Client: The target is a DUF7837 domain-containing protein from Haloferacales.

Target sequence: MKLNDWMEGESHAPPSPLMTDSPPPLGHCPSCEREISAAWKLIEYDQADGDTGIFAECPSCEKVVKPE

Starting minibinder sequence: SRPAREMRQAMALMRRGIRQLAAVLLRPSPASRRILERNRALAAAMREIYAELRVSPVSPEFVAEYERTLDELQRYIDAVAQ

Computed backbone of the complex, before any changes:
């Protein structure tokens, strides 16, 4: 029996990260300016300037692009 | 290492592109132009990645395999474009 203790986790408050915590978008397609979600990422690579480069497939253009 | 993982992933993408182009050569379809254009963009992306990877500490064997795969992809692109 644990009625007094059963709802210690009753404050459901924090699933909110699951509802609002999606991966950030990659940027915009340089051709059609649509926002490209992280799900369309094809590859990450290290650039000479130290930044990470990303290529993705634009779901609108169906092109391989570098989001901006 | 991270550069080797990036190369393997890039080669997998290129091999998928080669299979798509080979299928187009065998059986052209209304999708053939879209496949060609997508693989032209893929080849350009893979060349950009190659320029970064060739100055990184990856084995000469990986570099050679990457170049061969990219050359093969380009040959299929050229064949479909004919």
């Amino acid at each position: 029996m644990k009625l007094n203790d059963w709802m210690e986790g009753e404050s459901h408050a924090p699933p909110s990260p699951l509802m609002t915590d999606s991966p950030p978008p990659l940027g915009h397609c340089p051709s059609c300016e649509r926002e490209i979600s992280a799900a369309w990422k094809l590859i990450e690579y290290d650039q000479a300037d130290g930044d990470t480069g990303i290529f993705a497939e634009c779901p609108s253009c169906e092109k391989v692009v570098k989001p901006e | 290492s991270r550069p080797a993982r990036e190369m393997r992933q890039a080669m997998a993408l290129m091999r998928r592109g080669i299979r798509q182009l080979a299928a187009v050569l065998l059986r052209p379809s209304p999708a053939s132009r879209r496949i060609l254009e997508r693989n032209r963009a893929l080849a350009a992306a893979m060349r950009e990645i190659y320029a970064e990877l060739r100055v990184s500490p990856v084995s000469p064997e990986f570099v050679a395999e990457y170049e061969r795969t990219l050359d093969e992809l380009q040959r299929y692109i050229d064949a479909v474009a004919q």

Consultant: All the structures and binding outcomes here are computed predictions, not measurements.

Client: Could the first trial's replacement, S56Q, strengthen binding to the target?

Consultant: Yes, it is predicted to boost binding. Ser56, in a binder loop, has no steady contact with the target, whereas Gln56 forms a hydrogen bond to the backbone of target Asp46. The longer side chain probably spans a gap that serine cannot. This variant becomes the template, the best design so far and the basis for the next trial.

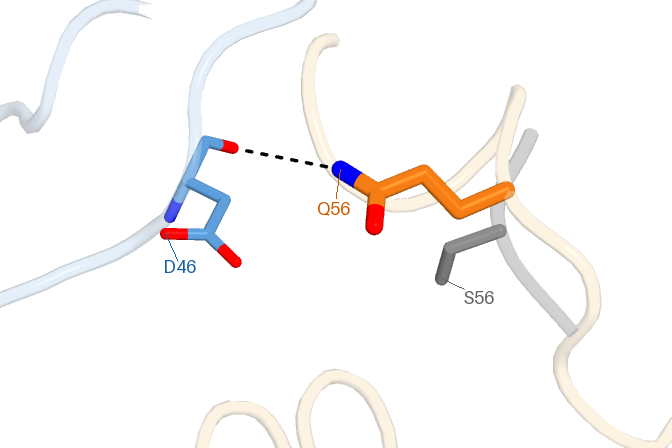
S56Q beside target Asp46, with the old side chain in gray, the new one in orange and the target in blue. The close-ups each come from a single predicted structure, whose polar contacts are dashed; the description keeps to bonds found in a majority of the models.

Client: Which direction does binding move with A45I?

Consultant: Sharply downward, in the prediction. Ala45, on the binder's second helix, rests against target Phe55. With isoleucine, the binder cannot be placed reliably on the target, so its contacts are unknown. A branched side chain plausibly does not fit where a methyl group did. The template keeps Ala45.

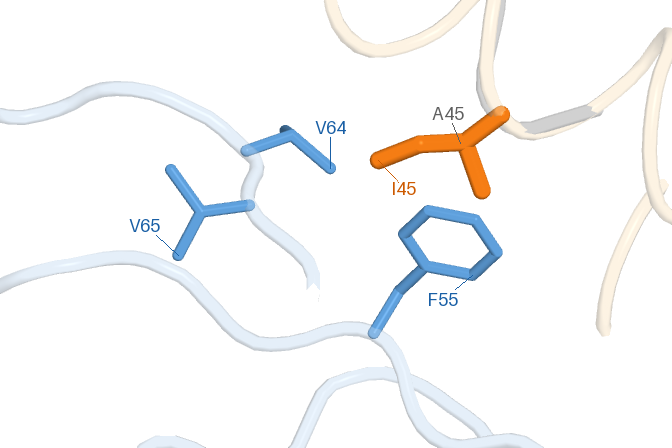
A45I overlaid on the template's pose, with target Phe55, Val64 and Val65.

Client: What is the expected outcome of A41S relative to the template?

Consultant: Predicted binding is greatly improved. Ala41, on the binder's second helix, lies against target Val64. Serine preserves that contact and adds a hydrogen bond to the valine's backbone. Its hydroxyl seems to satisfy an exposed backbone group on the target strand while taking up little extra room. A41S joins S56Q in the template.

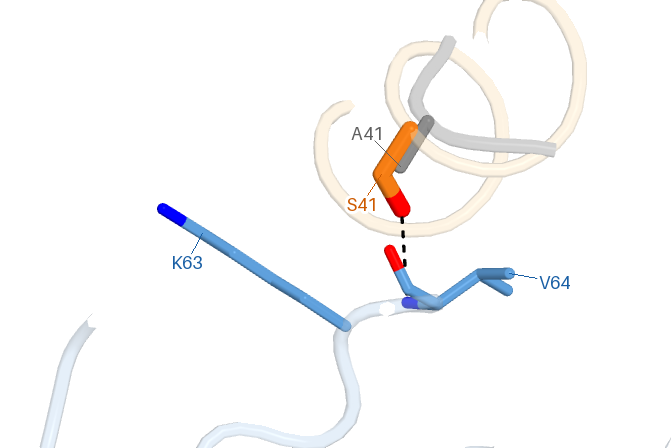
A41S with target Lys63 and Val64.

Client: What's the effect of R34M on binding?

Consultant: Neutral, as modelled. Arg34, on the binder's second helix, touches target Glu62 and forms a salt bridge with it. Methionine still touches the glutamate but has no charge to pair with it. That salt bridge apparently adds little, as is common where water competes for the charges. Arg34 stays.

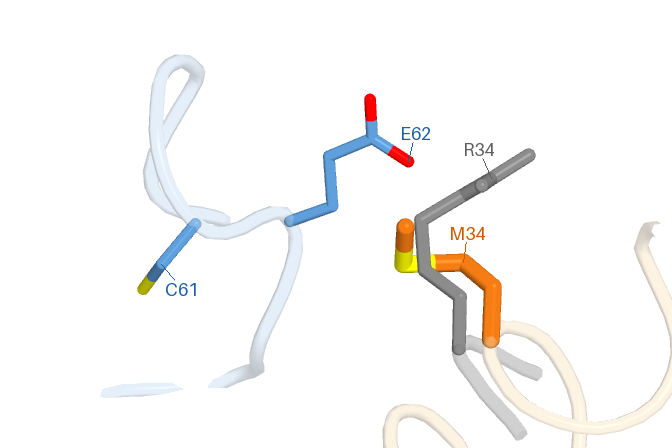
R34M with target Cys61 and Glu62.

Client: Is R38N likely to harm binding?

Consultant: No, it is predicted to be neutral. Arg38, also on the binder's second helix, makes a salt bridge with target Glu57 and leans on target Val64. Asparagine instead hydrogen-bonds to Glu57 and to the backbone of target Glu62. One set of contacts may roughly compensate for the other. The template is unchanged.

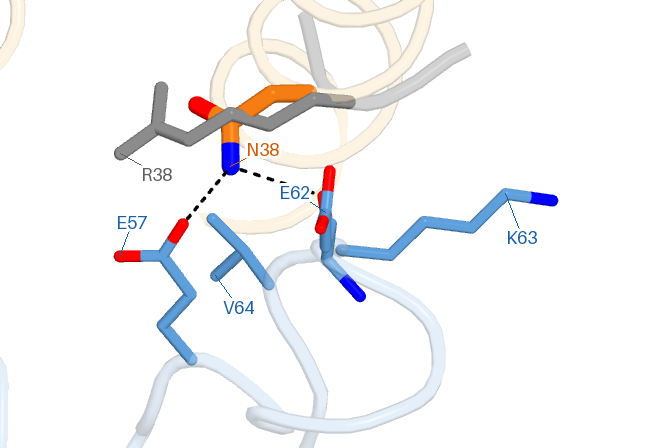
R38N among target Glu57, Glu62, Lys63 and Val64.

Client: Could L13Q and E52F together boost binding?

Consultant: No, they are expected to reduce it severely. On the binder's first helix, Leu13 meets target Leu42 and Ile43, while the polar Gln13 retains only Leu42. On its second helix, Glu52 lies along target Tyr45 and Gln47 and hydrogen-bonds to the backbone of target Ala48. Phe52 touches the target from Tyr45 through Ala48 but loses that bond.

Binder Gln56 also loses its hydrogen bond, and binder Arg34 its packing against target Glu62. Poorer hydrophobic contact or the missing backbone bonds could explain the drop, but neither replacement can be singled out. Both are set aside.

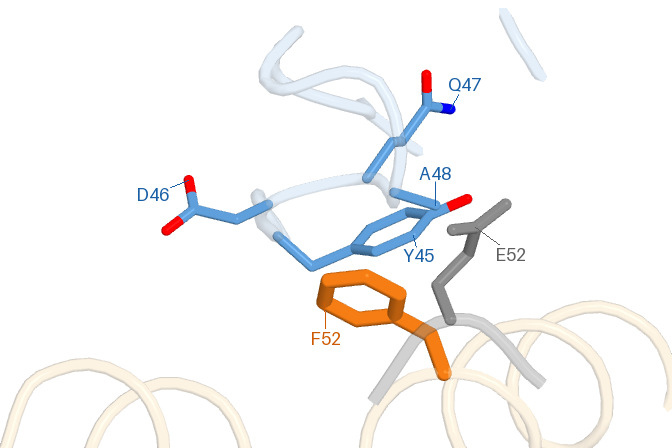
E52F with target Tyr45, Asp46, Gln47 and Ala48.

Client: Which way does binding move with R2H?

Consultant: Nowhere; the prediction stays flat. In the template, Arg2 on the binder's first helix touches target Asp46 and forms a salt bridge with it. Histidine finds no lasting partner, while elsewhere binder Arg38 settles against target Glu57. The salt bridge from position 2 looks dispensable, but with no gain the template keeps arginine.

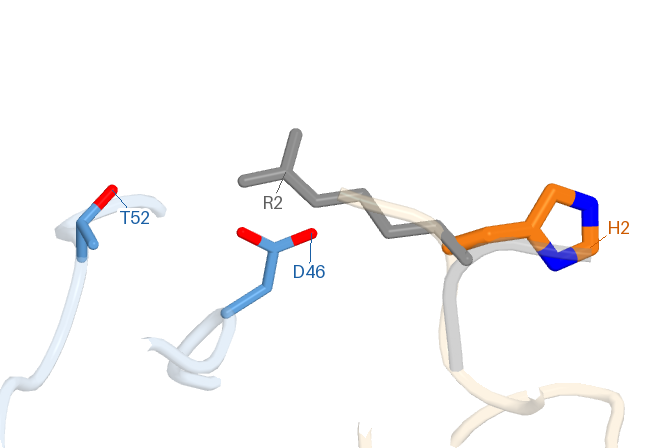
R2H with target Asp46 and Thr52.

Client: How is E6D with A45G expected to compare with the template?

Consultant: Predicted binding is comparable. Glu6, on the binder's first helix, contacts target Tyr45 and hydrogen-bonds to the backbone of target Asp46, close to that residue's negative charge. Aspartate keeps both contacts and the same pairing of like charges.

Binder Gly45 only grazes target Phe55, where alanine sat against it. Binder Glu48 gains packing against target Lys66, and binder Arg34 loses it against target Glu62. The pair is tolerated, though opposing effects could be cancelling. Neither is carried forward.

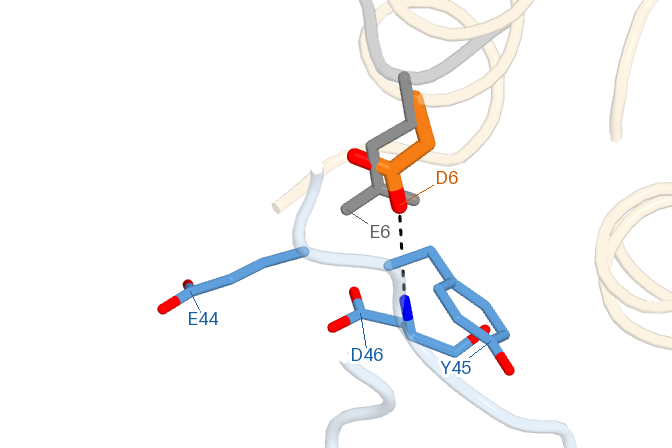
E6D with target Glu44, Tyr45 and Asp46.

Client: What's the effect of E6Q with R19N?

Consultant: Positive, by prediction. Binder Gln6 keeps the contact with target Tyr45 and the bond to the backbone of target Asp46, but no longer puts a negative charge beside that aspartate. Position 19, on the same binder helix, has no steady target contact as arginine or asparagine. Relief of charge repulsion is a reasonable inference, although this trial does not separate the replacements. Both enter the template.

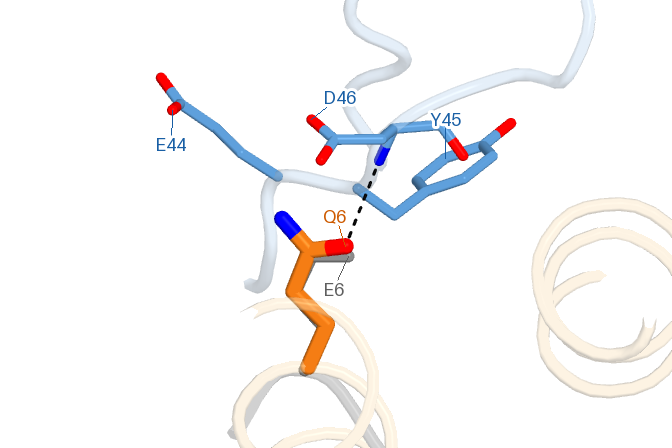
E6Q with target Glu44, Tyr45 and Asp46.

Client: Is R2N likely to be harmful?

Consultant: No, computed binding is about the same. Binder Asn2 gives up the arginine's contact and salt bridge with target Asp46 and makes no stable contact of its own. As with histidine, this suggests that the interface depends little on that charge pair. The template stays as it is.

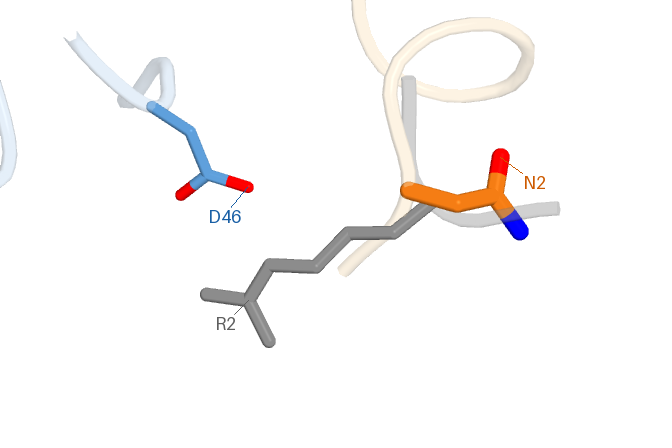
R2N with target Asp46.

Client: Could L42W tighten binding?

Consultant: No, predicted binding falls steeply. The binder's Leu42, on its second helix, sits against target Val64, and so does tryptophan, so the contacts do not explain the loss. The large ring may be hard to accommodate, but that is conjecture. Leucine stays.

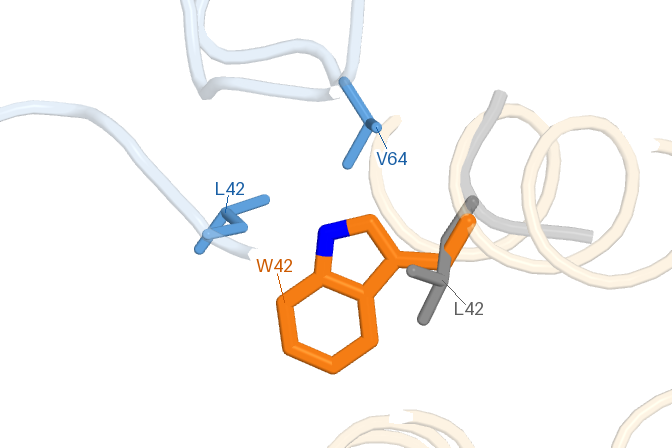
The binder's L42W with the target's Leu42 and Val64.

Client: In which direction does I49F take binding?

Consultant: Far downward, as modelled. Ile49, on the binder's second helix, nestles against target Ile43, Tyr45 and Phe55. Phenylalanine keeps Ile43 and Tyr45 but loses Phe55. Hydrogen bonds also disappear, from binder Gln6 and Glu52 to the target backbone and from binder Glu48 to target Tyr45.

In exchange, binder Ser41 touches target Lys63, binder Glu48 packs against target Lys66, and binder Glu52 bonds to target Tyr45. Such widespread rearrangement suggests that the rigid ring fits this hydrophobic patch poorly and shifts the binder. The template keeps Ile49.

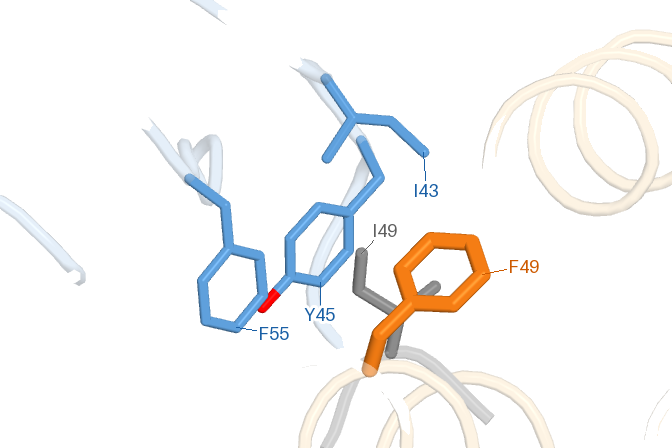
I49F with target Ile43, Tyr45 and Phe55.

Client: What outcome is expected for T69L against the template?

Consultant: Binding is expected to be comparable. Position 69 is on the binder's third helix, where neither threonine nor leucine steadily engages the target. The bond from binder Gln56 to the backbone of target Asp46 drops out at no evident cost, so that bond may not be the whole explanation for S56Q. T69L is not kept.

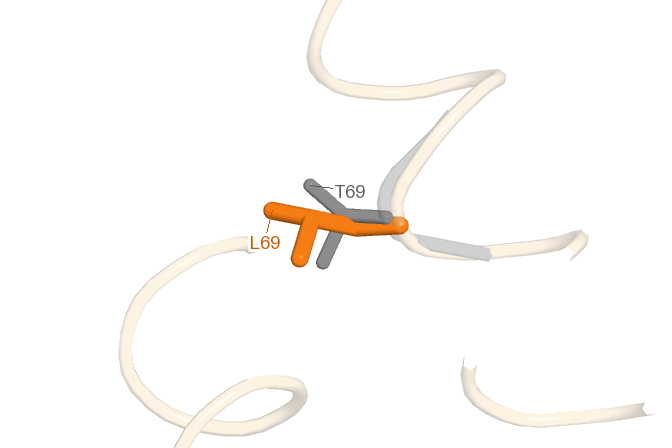
T69L with the old binder overlaid on the new pose and no target residue near enough to draw.

Client: What do R2K and E52D together do to predicted binding?

Consultant: Neutral. Binder Lys2 preserves the positive charge, the contact and the salt bridge with target Asp46. Binder Asp52, like glutamate, touches target Tyr45 and Gln47 and bonds to the backbone of target Ala48. It also packs against that alanine and gains a hydrogen bond to the tyrosine, while binder Glu48 loses its own. These conservative replacements seem to do much the same work as the originals, and neither is adopted.

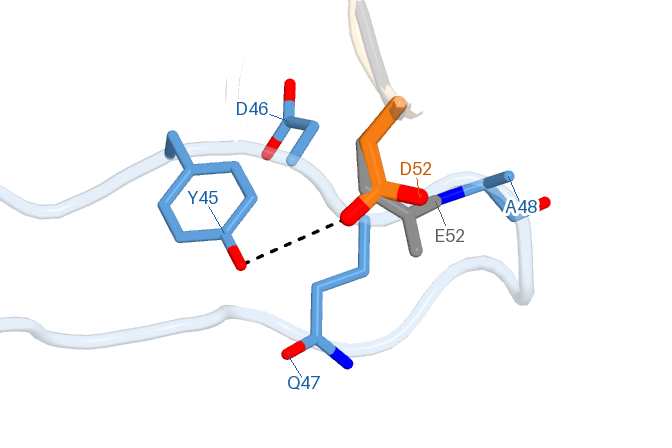
E52D with target Tyr45, Asp46, Gln47 and Ala48.

Client: Is R2W likely to hurt binding?

Consultant: Yes, it is predicted to be harmful. Binder Trp2 trades the salt bridge with target Asp46 for contact with target Tyr45. Binder Gln6 loses both its contact with that tyrosine and its bond to the Asp46 backbone. Since histidine and asparagine give up the salt bridge without penalty, the likelier cause is the bulky ring displacing Gln6. Arg2 stays.

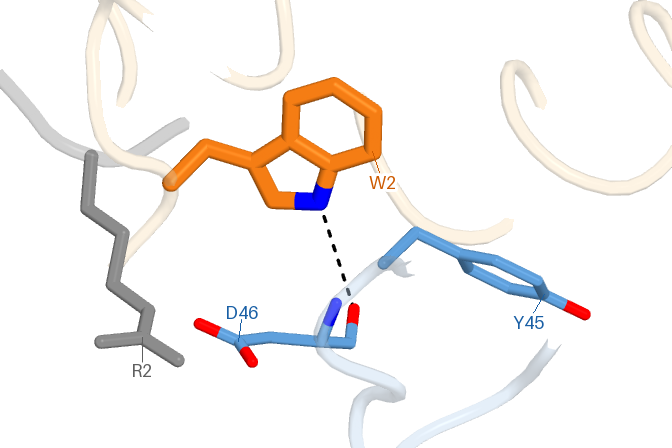
R2W with target Tyr45 and Asp46.

Client: Could E52D on its own boost binding?

Consultant: No, predicted binding stays level. Binder Asp52 retains the contacts with target Tyr45 and Gln47 and the backbone bond to target Ala48, and adds packing against that alanine. Binder Glu48 again loses its bond to target Tyr45. The shorter acid apparently reaches well enough, but the template keeps Glu52.

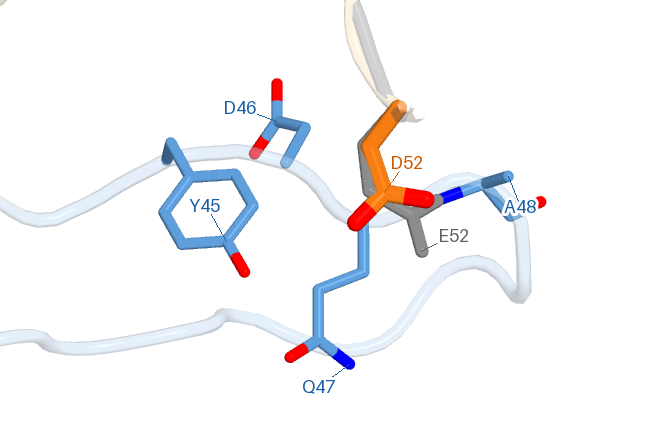
E52D alone, with target Tyr45, Asp46, Gln47 and Ala48.

Client: Which design ranks best overall?

Consultant: The template carrying S56Q, A41S, E6Q and R19N. It is predicted to bind far better than the starting design, and its interface is modelled with confidence.

Its sequence: SRPARQMRQAMALMRRGINQLAAVLLRPSPASRRILERNRSLAAAMREIYAELRVQPVSPEFVAEYERTLDELQRYIDAVAQ

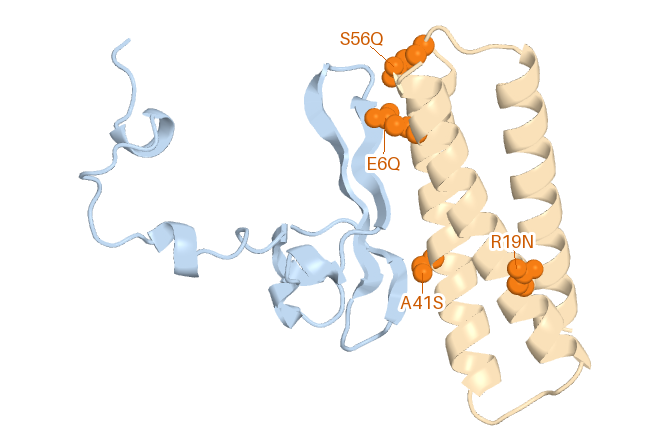
The whole final complex, with the target in pale blue, the binder in pale orange and the side chains that differ from the start as orange spheres.

Client: What does this target want from a binder?

Consultant: The predictions favor closely fitted aliphatic side chains against the target's strands. Binder Ile49 covers target Ile43, Tyr45 and Phe55, binder Ala45 meets target Phe55, and binder Leu42 meets target Val64. Binder Leu13 extends that surface to target Leu42 and Ile43, though its importance is not isolated.

Around this core, they favor polar side chains that reach the target's backbone: binder Ser41 to target Val64, binder Gln6 and Gln56 to target Asp46, and glutamate or aspartate at binder position 52 to target Ala48. An uncharged residue seems preferable at position 6, with the caveat that E6Q comes paired with R19N. The salt bridges from binder Arg2, Arg34 and Arg38 each appear replaceable.

What the predictions disfavor is added bulk at the interface: isoleucine at binder position 45, phenylalanine at 49, and tryptophan at 42 or, less severely, at 2. They also weigh heavily against combining L13Q with E52F.